The target was a methyltransferase small domain-containing protein from Cyclophyllidea.

Target sequence: MISTCISKKNLQMELQNLESFSNPKQNLEQYPTSAHVASDILFDMQTRHDAIEGKVVGDLGCGTGMLSIGAHLLDASFVVGFDIDEDAISDFQLNLEGNFSPESAARINLVVTDVKKLSPPTVKPFDTVILNPPFGTTDKNKGIDVEFLKVGLSMSNEHVYSLHKTTTRRVFRCFIPNFLFSIL

Starting minibinder sequence: SGVYVYTIPDPPNQELAREYPRIVAKFWDNPFSLIELGRKFRRRYKEEGLSREEVDRAFAEEKRKRVEEFKRELLREFPGYEEYLRIRRRRRRR

A model of the two together, with the target as the first chain:
């Protein structure tokens, strides 16, 4: 059971219960997002932009589900998580099974795929998209943040949020798909 | 009921490479119908005064039916899909 009026502290407490990567892979640059950081990001998205409650949320590079499950706890209408790593998706499934009834978890779908290879849809399926790509520190991952952003913009009607790392801290940025299209 | 995991295949072989755009379209058509179903059932919760539990149970049952229908259609149109999944799991476990 999940309250529709969850506090940021309670959101953080619920997210703290989630397990991280059981088999982290260096070539995918898998680093866990802390419950504190995830709750801060999600509450900012909701309080500033009304971007989660009642919305259809896509999570590109969802990992073990920290941001997706947080969106679900904030009463997103539906959540779809995408990740190339089947092991991470299995960890995500275990997190859902351990924390939600099957009926509640039914509002979440998981997709094993390479996000970079998705074709743009004709109709944008999501209201909000969250990006947590690899940071691009390896040759194989160079420019991957740009590739994820392109896919997210092609799939979102209202907002795209991207988690980035600077040399000293994590930041996130909000992109508005229609505004970016008008500039081009 | 519950969590459904889709695997959208990479086009790693010639047969799936020819079918990949159609396969991706199938996965989008089905997840999109589930998204709209979710919006519809959430509206019932907010507007009709049904309990969250009642709405979630009804949605989960309808989702189960649609997922089972989707699986049957997918296997009929792409007979190699299950073999692809078996090959993919072996490569990932190495």
């Amino acid at each position: 059971m999940i309250s529709t009026c969850i506090s940021k502290k309670n959101l953080q407490m619920e997210l703290q219960n989630l397990e991280s990567f059981s088999n982290p892979k260096q070539n995918l640059e898998q680093y866990p997002t802390s419950a504190h950081v995830a709750s801060d990001i999600l509450f900012d998205m909701q309080t500033r932009h009304d971007a989660i409650e009642g919305k259809v949320v896509g999570d590109l590079g969802c990992g073990t589900g920290m941001l997706s499950i947080g969106a679900h706890l904030l009463d997103a209408s539906f959540v779809v998580g995408f990740d190339i790593d089947e092991d991470a998706i299995s960890d995500f499934q275990l997190n859902l099974e351990g924390n939600f009834s099957p009926e509640s978890a039914a509002r979440i779908n998981l997709v094993v795929t390479d996000v970079k290879k998705l074709s743009p849809p004709t109709v944008k399926p999501f209201d909000t998209v969250i990006l947590n790509p690899p940071f691009g520190t390896t040759d194989k991952n160079k420019g991957i943040d740009v590739e994820f952003l392109k896919v997210g913009l092609s799939m979102s009607n209202e907002h795209v949020y991207s988690l980035h790392k600077t040399t000293t801290r994590r930041v996130f940025r909000c992109f508005i798909p229609n505004f970016l299209f008008s500039i081009l | 009921s519950g969590v459904y995991v889709y695997t959208i295949p990479d086009p790693p072989n010639q047969e799936l490479a020819r079918e990949y755009p159609r396969i991706v379209a199938k996965f989008w058509d089905n997840p999109f119908s589930l998204i709209e179903l979710g919006r519809k059932f959430r509206r019932r919760y907010k507007e009709e005064g049904l309990s969250r539990e009642e709405v979630d149970r009804a949605f989960a049952e309808e989702k189960r039916k649609r997922v089972e229908e989707f699986k049957r259609e997918l296997l009929r149109e792409f007979p190699g899909y299950e073999e692809y999944l078996r090959i993919r799991r072996r490569r990932r476990r190495r």

All structures and binding effects described here were computed, and would need to be confirmed by experiment.

The first variant combined G2M, V3W and Y4Q and ranked level with the starting design, which remained the parent. In the binder's N-terminal loop, V3 had rested against target L96, A105 and L110, whereas neither W3 nor M2 settled on the target. Q4, in the adjoining strand, kept the backbone hydrogen bond to target L110, an interaction that needs no particular side chain.

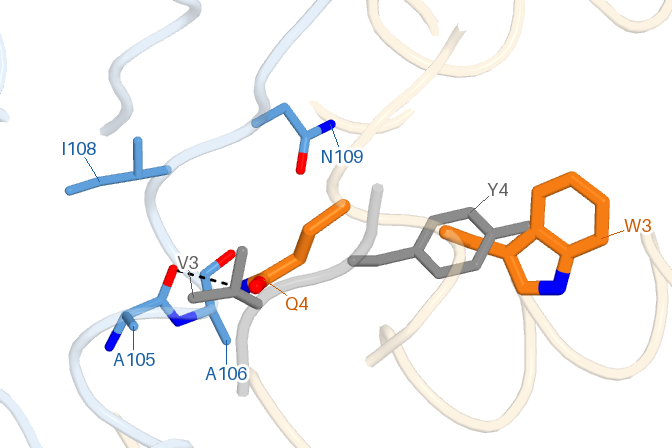
V3W and Y4Q near target A105, A106, I108 and N109, with the old binder overlaid on the new pose (old side chains gray, new ones orange, target residues blue). Only one of the repeated predictions is pictured each time, with dashes for its possible hydrogen bonds; some don't hold up in repeat predictions, and the text doesn't count them.

R42Y, in the binder's first helix, ranked higher and became the parent. The tyrosine still lay against target G54 and S77 but gave up the arginine's salt bridge and hydrogen bond to target D75. A flat ring may have suited these small residues better, although the benefit could also have come from binder F32 and I35 newly reaching target F126.

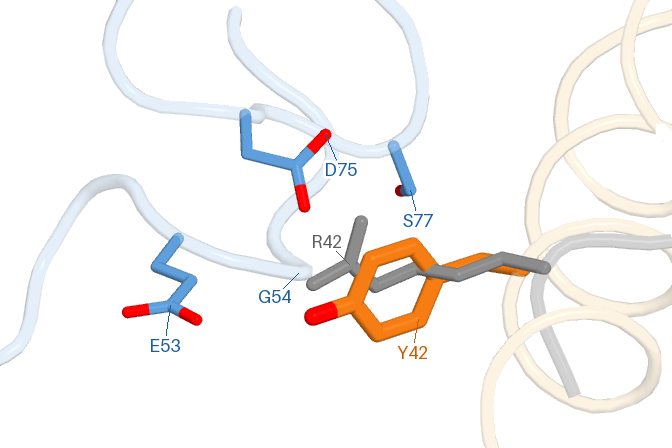
R42Y beside target E53, G54, D75 and S77.

With W28P, R39T, K63T and R93H, the design ranked far lower and was dropped. No reliable pose emerged, leaving only the parent's contacts as clues. W28 had touched target L118 and S119, R39 had paired with target D127, and K63 had hydrogen-bonded to target A106, I108 and N109; R93 had no stable partner. Proline can disrupt a helix, and threonine is short and uncharged, but no single mutation could be blamed.

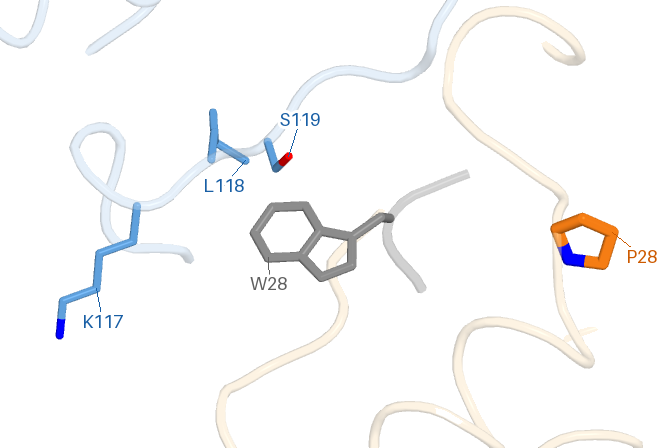
W28P overlaid on the parent's pose, near target K117, L118 and S119.

V5T, R18K and K46R together left the ranking about the same and were not kept. On the binder strand, T5 retained target L110 but lost valine's contacts with target I89 and Q93. R46 only grazed target E53, with which the lysine had formed a salt bridge, and position 18 had no lasting target contact either way. The lost interactions seemed dispensable in this combination.

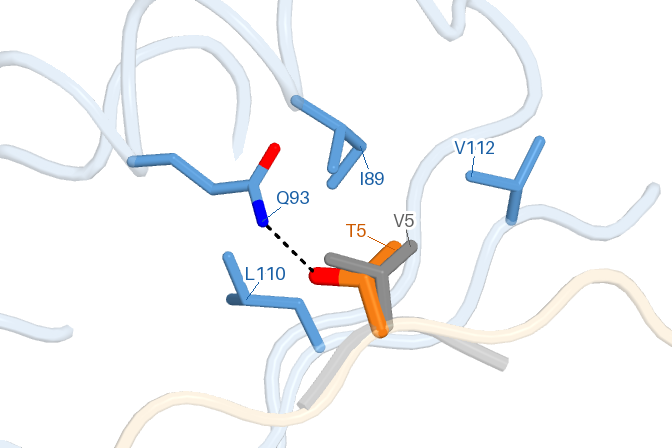
V5T among target I89, Q93, L110 and V112.

A variant carrying V5Q, D29V, Y42S and R89N ranked lower, so the parent stood. Q5 traded target Q93 and L110 for V112, S42 lost most of the ring's packing, and N89 in the third helix lost the salt bridge to target E86. Position 29 stayed out of contact. Any of these losses could have contributed.

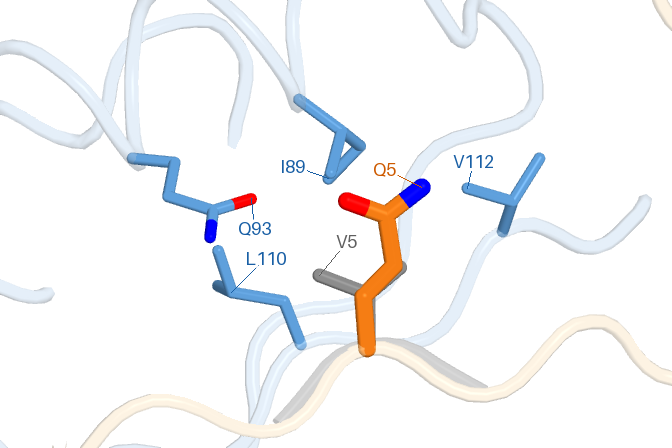
V5Q with target I89, Q93, L110 and V112.

The combination of G2Y, W28T, Y42N and Y45L ranked far lower and was discarded. T28 scarcely reached target L118, and N42 replaced ring packing with a hydrogen bond to target S77. Y2 only brushed the target, and L45 lost the tyrosine's faint contacts. The pose also shifted, breaking the backbone bond between binder Y4 and target L110. Removing several aromatics from the first helix may have unseated it.

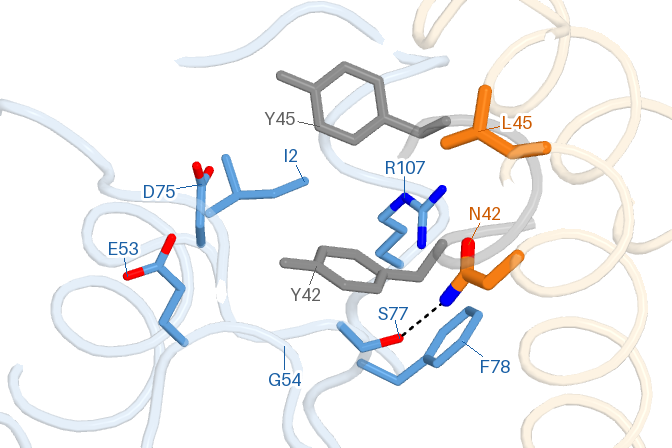
Y42N and Y45L near target E53, G54, D75, S77 and F78.

V3A, F32L and G38A ranked higher as a set, and all were carried forward. A3 made only glancing contacts where valine had packed. F32 had spread across target F82, P121, P125, F126 and M155, while the smaller L32 kept just P125. The new methyl group of A38 met target F78, and binder W28 regained target P125. Less bulk at 32 may have let its neighbour fit this hydrophobic patch, but the mutations were not tested separately.

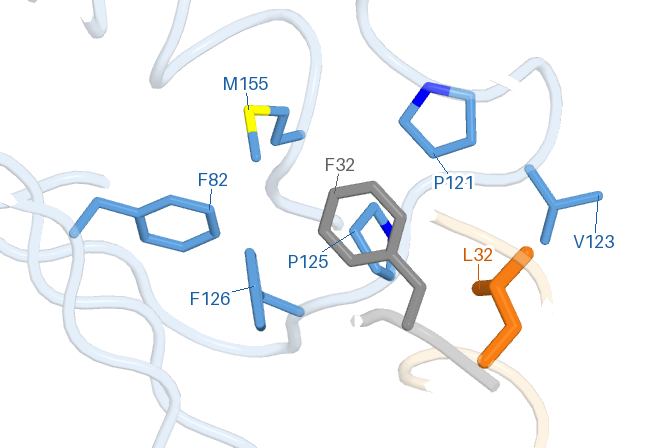
F32L facing target F82, P121, P125, F126 and M155.

R57N, in the second helix, made no real difference to the ranking and was not retained. The arginine had leaned on target E103, which the shorter asparagine hardly reached, suggesting that this contact mattered little.

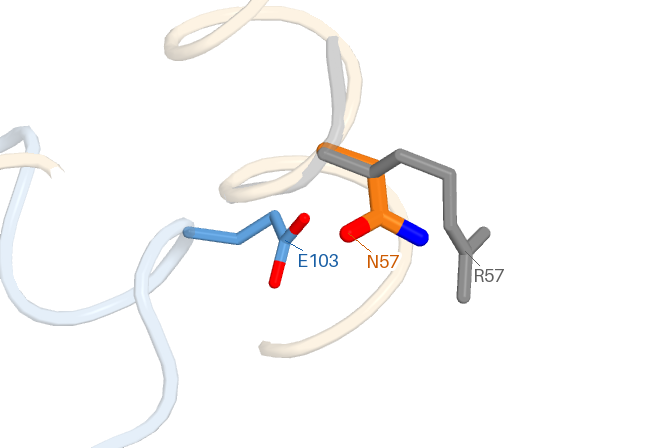
R57N next to target E103.

The strand mutation T7I also ranked alongside the parent, which was kept. Both residues sat against target V112. Both are beta-branched and suit a strand, so shape may have mattered more here than the hydroxyl group.

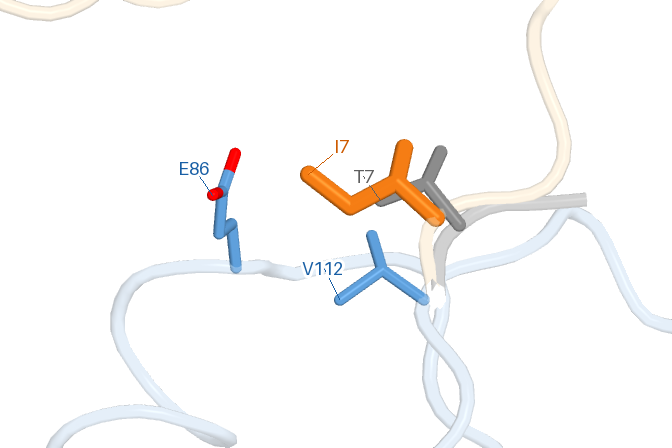
T7I near target E86 and V112.

Y42W ranked about even, and tyrosine stayed. The larger ring kept target G54 and S77 and extended to E53 and D75, while binder K46 lost its salt bridge to target E53. The gain and loss may have cancelled, or either aromatic may simply have been sufficient.

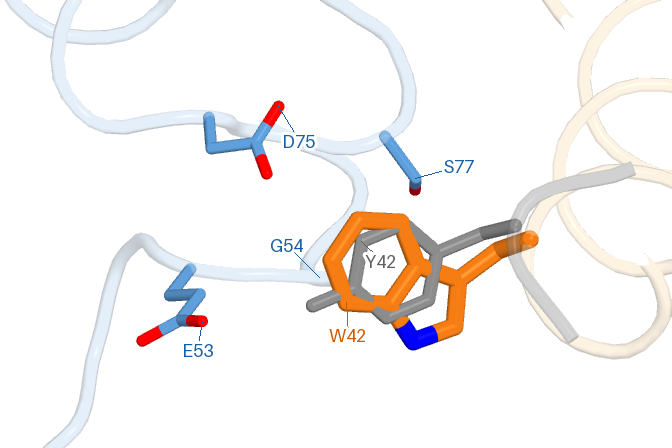
Y42W against target E53, G54, D75 and S77.

On its own, L32W ranked lower and was set aside. Where leucine had touched only target P125, tryptophan also covered F82, P121, F126 and M155, much as the original phenylalanine had. The added contacts did not explain the decline. Crowding near binder W28 was one possibility, consistent with the earlier rise of the variant containing F32L.

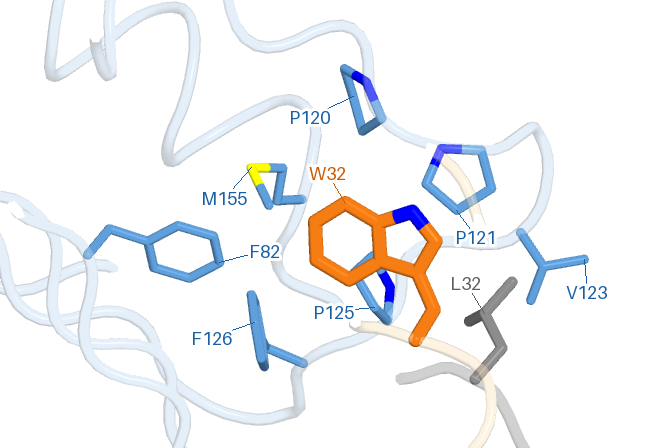
L32W among target F82, P121, P125, F126 and M155.

Introducing A3M, I8A and D56Q gave a lower-ranking variant, which was not adopted. M3 gained packing with target Q93, L96 and L110. A8 preserved the backbone bond to target V112 but lost isoleucine's hydrophobic contacts with target V111 and L118, along with a hydrogen bond to T113. Q56 reduced a salt bridge with target R107 to a hydrogen bond. The losses at 8 and 56 were plausible costs, though bulk at 3 could also have hurt.

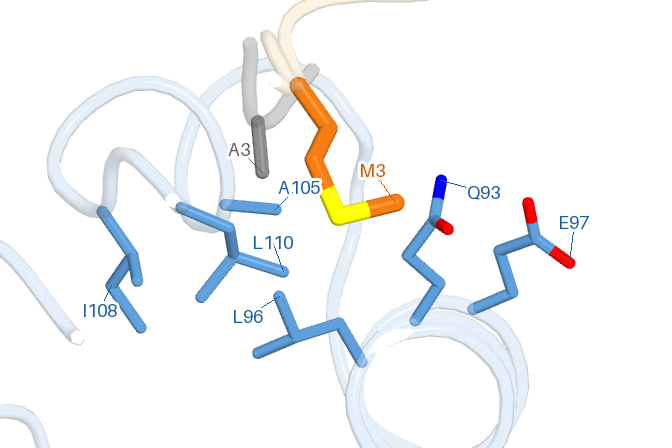
A3M near target Q93, L96, A105, I108 and L110.

The variant with Y4F, Y20W, L34Q and A38G ranked higher and took over as parent. F4 kept the backbone bond to target L110 and added one to I108, extending the strand pairing. Q34 lay against target F78 as leucine had, and its amide also hydrogen-bonded to target N109. W20 lost the tyrosine's hydrogen bond to the backbone of target K117. G38 largely withdrew from target F78, which binder K63 now contacted. The new hydrogen bonds offered a likely explanation, without singling out one mutation.

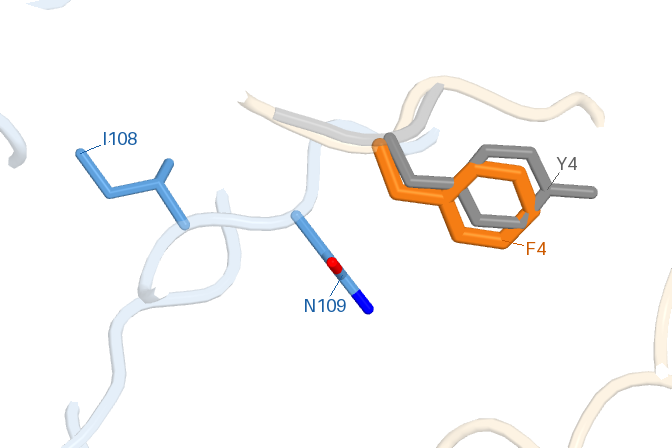
Y4F beside target I108 and N109.

A3V, F4Y, D10E and Q34L together ranked lower, leaving the parent in place. V3 recovered its original packing, but Y4 lacked the backbone bond to target I108, and L34 could not hydrogen-bond to target N109. In the loop after the strand, D10 had formed a salt bridge with target K117, whereas E10 sat near the negatively charged target D114. Lost polar bonds and charge repulsion may both have played a part.

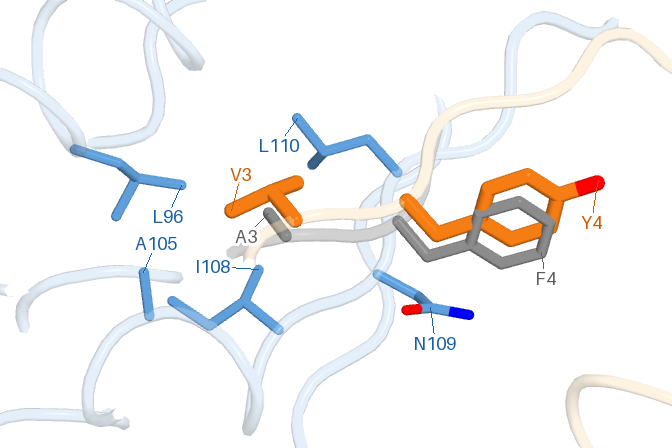
A3V and F4Y with target L96, A105, I108, N109 and L110.

V5T, this time alone, ranked level with the parent and was not carried forward. Threonine kept the contact with target L110 and replaced packing against target Q93 with a hydrogen bond. This partly polar site appeared to accept either small branched residue.

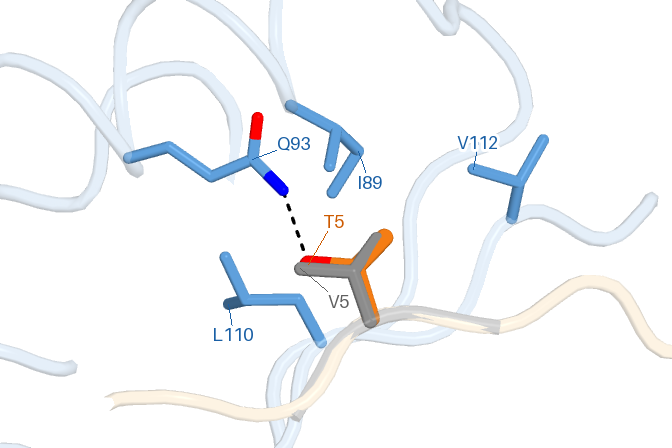
V5T near target I89, Q93, L110 and V112.

The ranking hardly moved with R88H, and the parent was retained. This third-helix arginine had only skimmed target I84 and V112, so there was probably little to lose when histidine made no lasting contact.

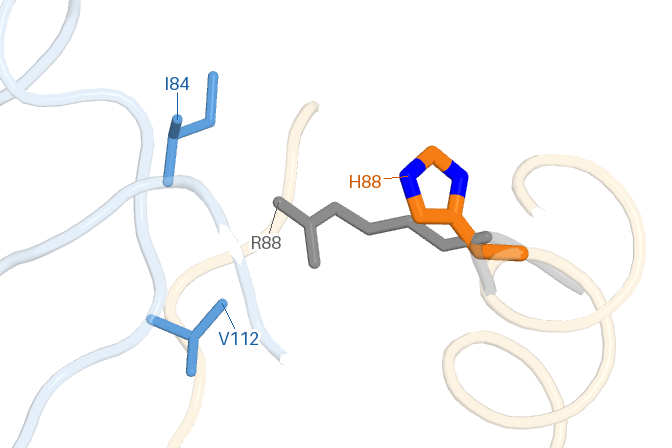
R88H with target I84 and V112.

I35K, in the first helix, ranked far lower and was rejected. Isoleucine had nestled against the hydrophobic target residues V56 and F78. Lysine kept V56 and hydrogen-bonded to the backbone of target P125, but both it and binder K63 lost target F78. Placing a charge in this nonpolar patch probably cost much more than the hydrogen bond returned.

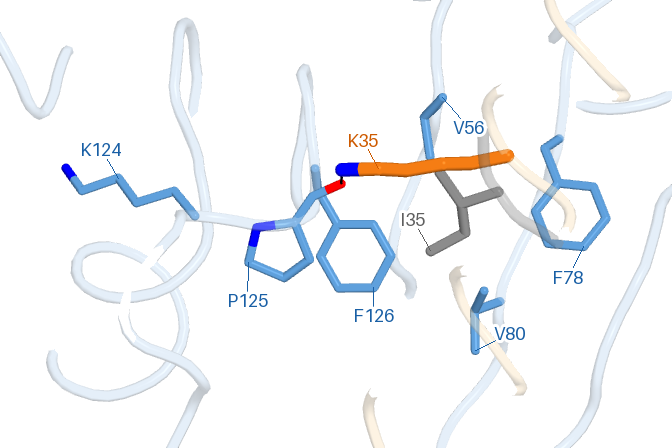
I35K among target V56, F78, V80, P125 and F126.

The best design overall came from the Y4F, Y20W, L34Q and A38G variant. It ranked far higher than the start, and its interface was predicted with confidence. With position 38 back to glycine, its net mutations were V3A, Y4F, Y20W, F32L, L34Q and R42Y.

Final sequence: SGAFVYTIPDPPNQELAREWPRIVAKFWDNPLSQIELGRKFYRRYKEEGLSREEVDRAFAEEKRKRVEEFKRELLREFPGYEEYLRIRRRRRRR

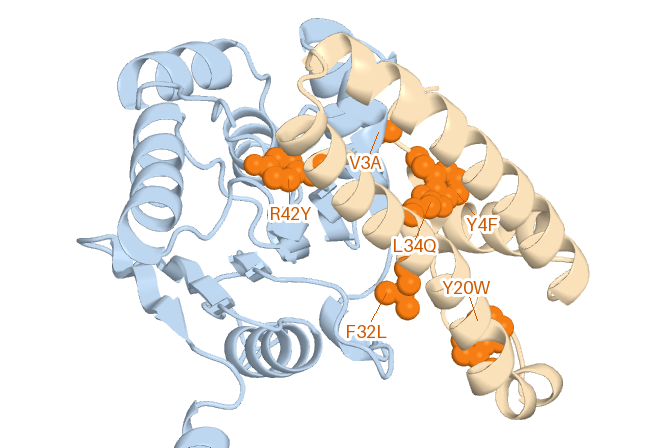
The final complex, with the target pale blue, the binder pale orange and side chains that differ from the start as orange spheres.

The predictions favored a binder whose residues 4 to 8 paired through the backbone with the target strand from I108 to V112. The best version had phenylalanine at 4 and isoleucine at 8, preceded by a small alanine at 3, although these positions changed only in combinations. Beta-branched residues, polar or not, served at 5 and 7.

On the first helix, single mutations gave the clearest preferences: hydrophobic I35 against target V56 and F78, an aromatic at 42 over target G54 and S77, and leucine rather than tryptophan at 32. Combined mutations also pointed, less firmly, to W28 in the patch around target P125, to Q34 and K63 bonding with target N109, and to salt bridges from binder D10, R39, D56 and R89 to target K117, D127, R107 and E86, respectively. The predictions disfavored lysine at 35, excess bulk at 32, and variants that replaced the rings at 28 or 42 with small residues. Touching more of the target did not by itself improve predicted binding.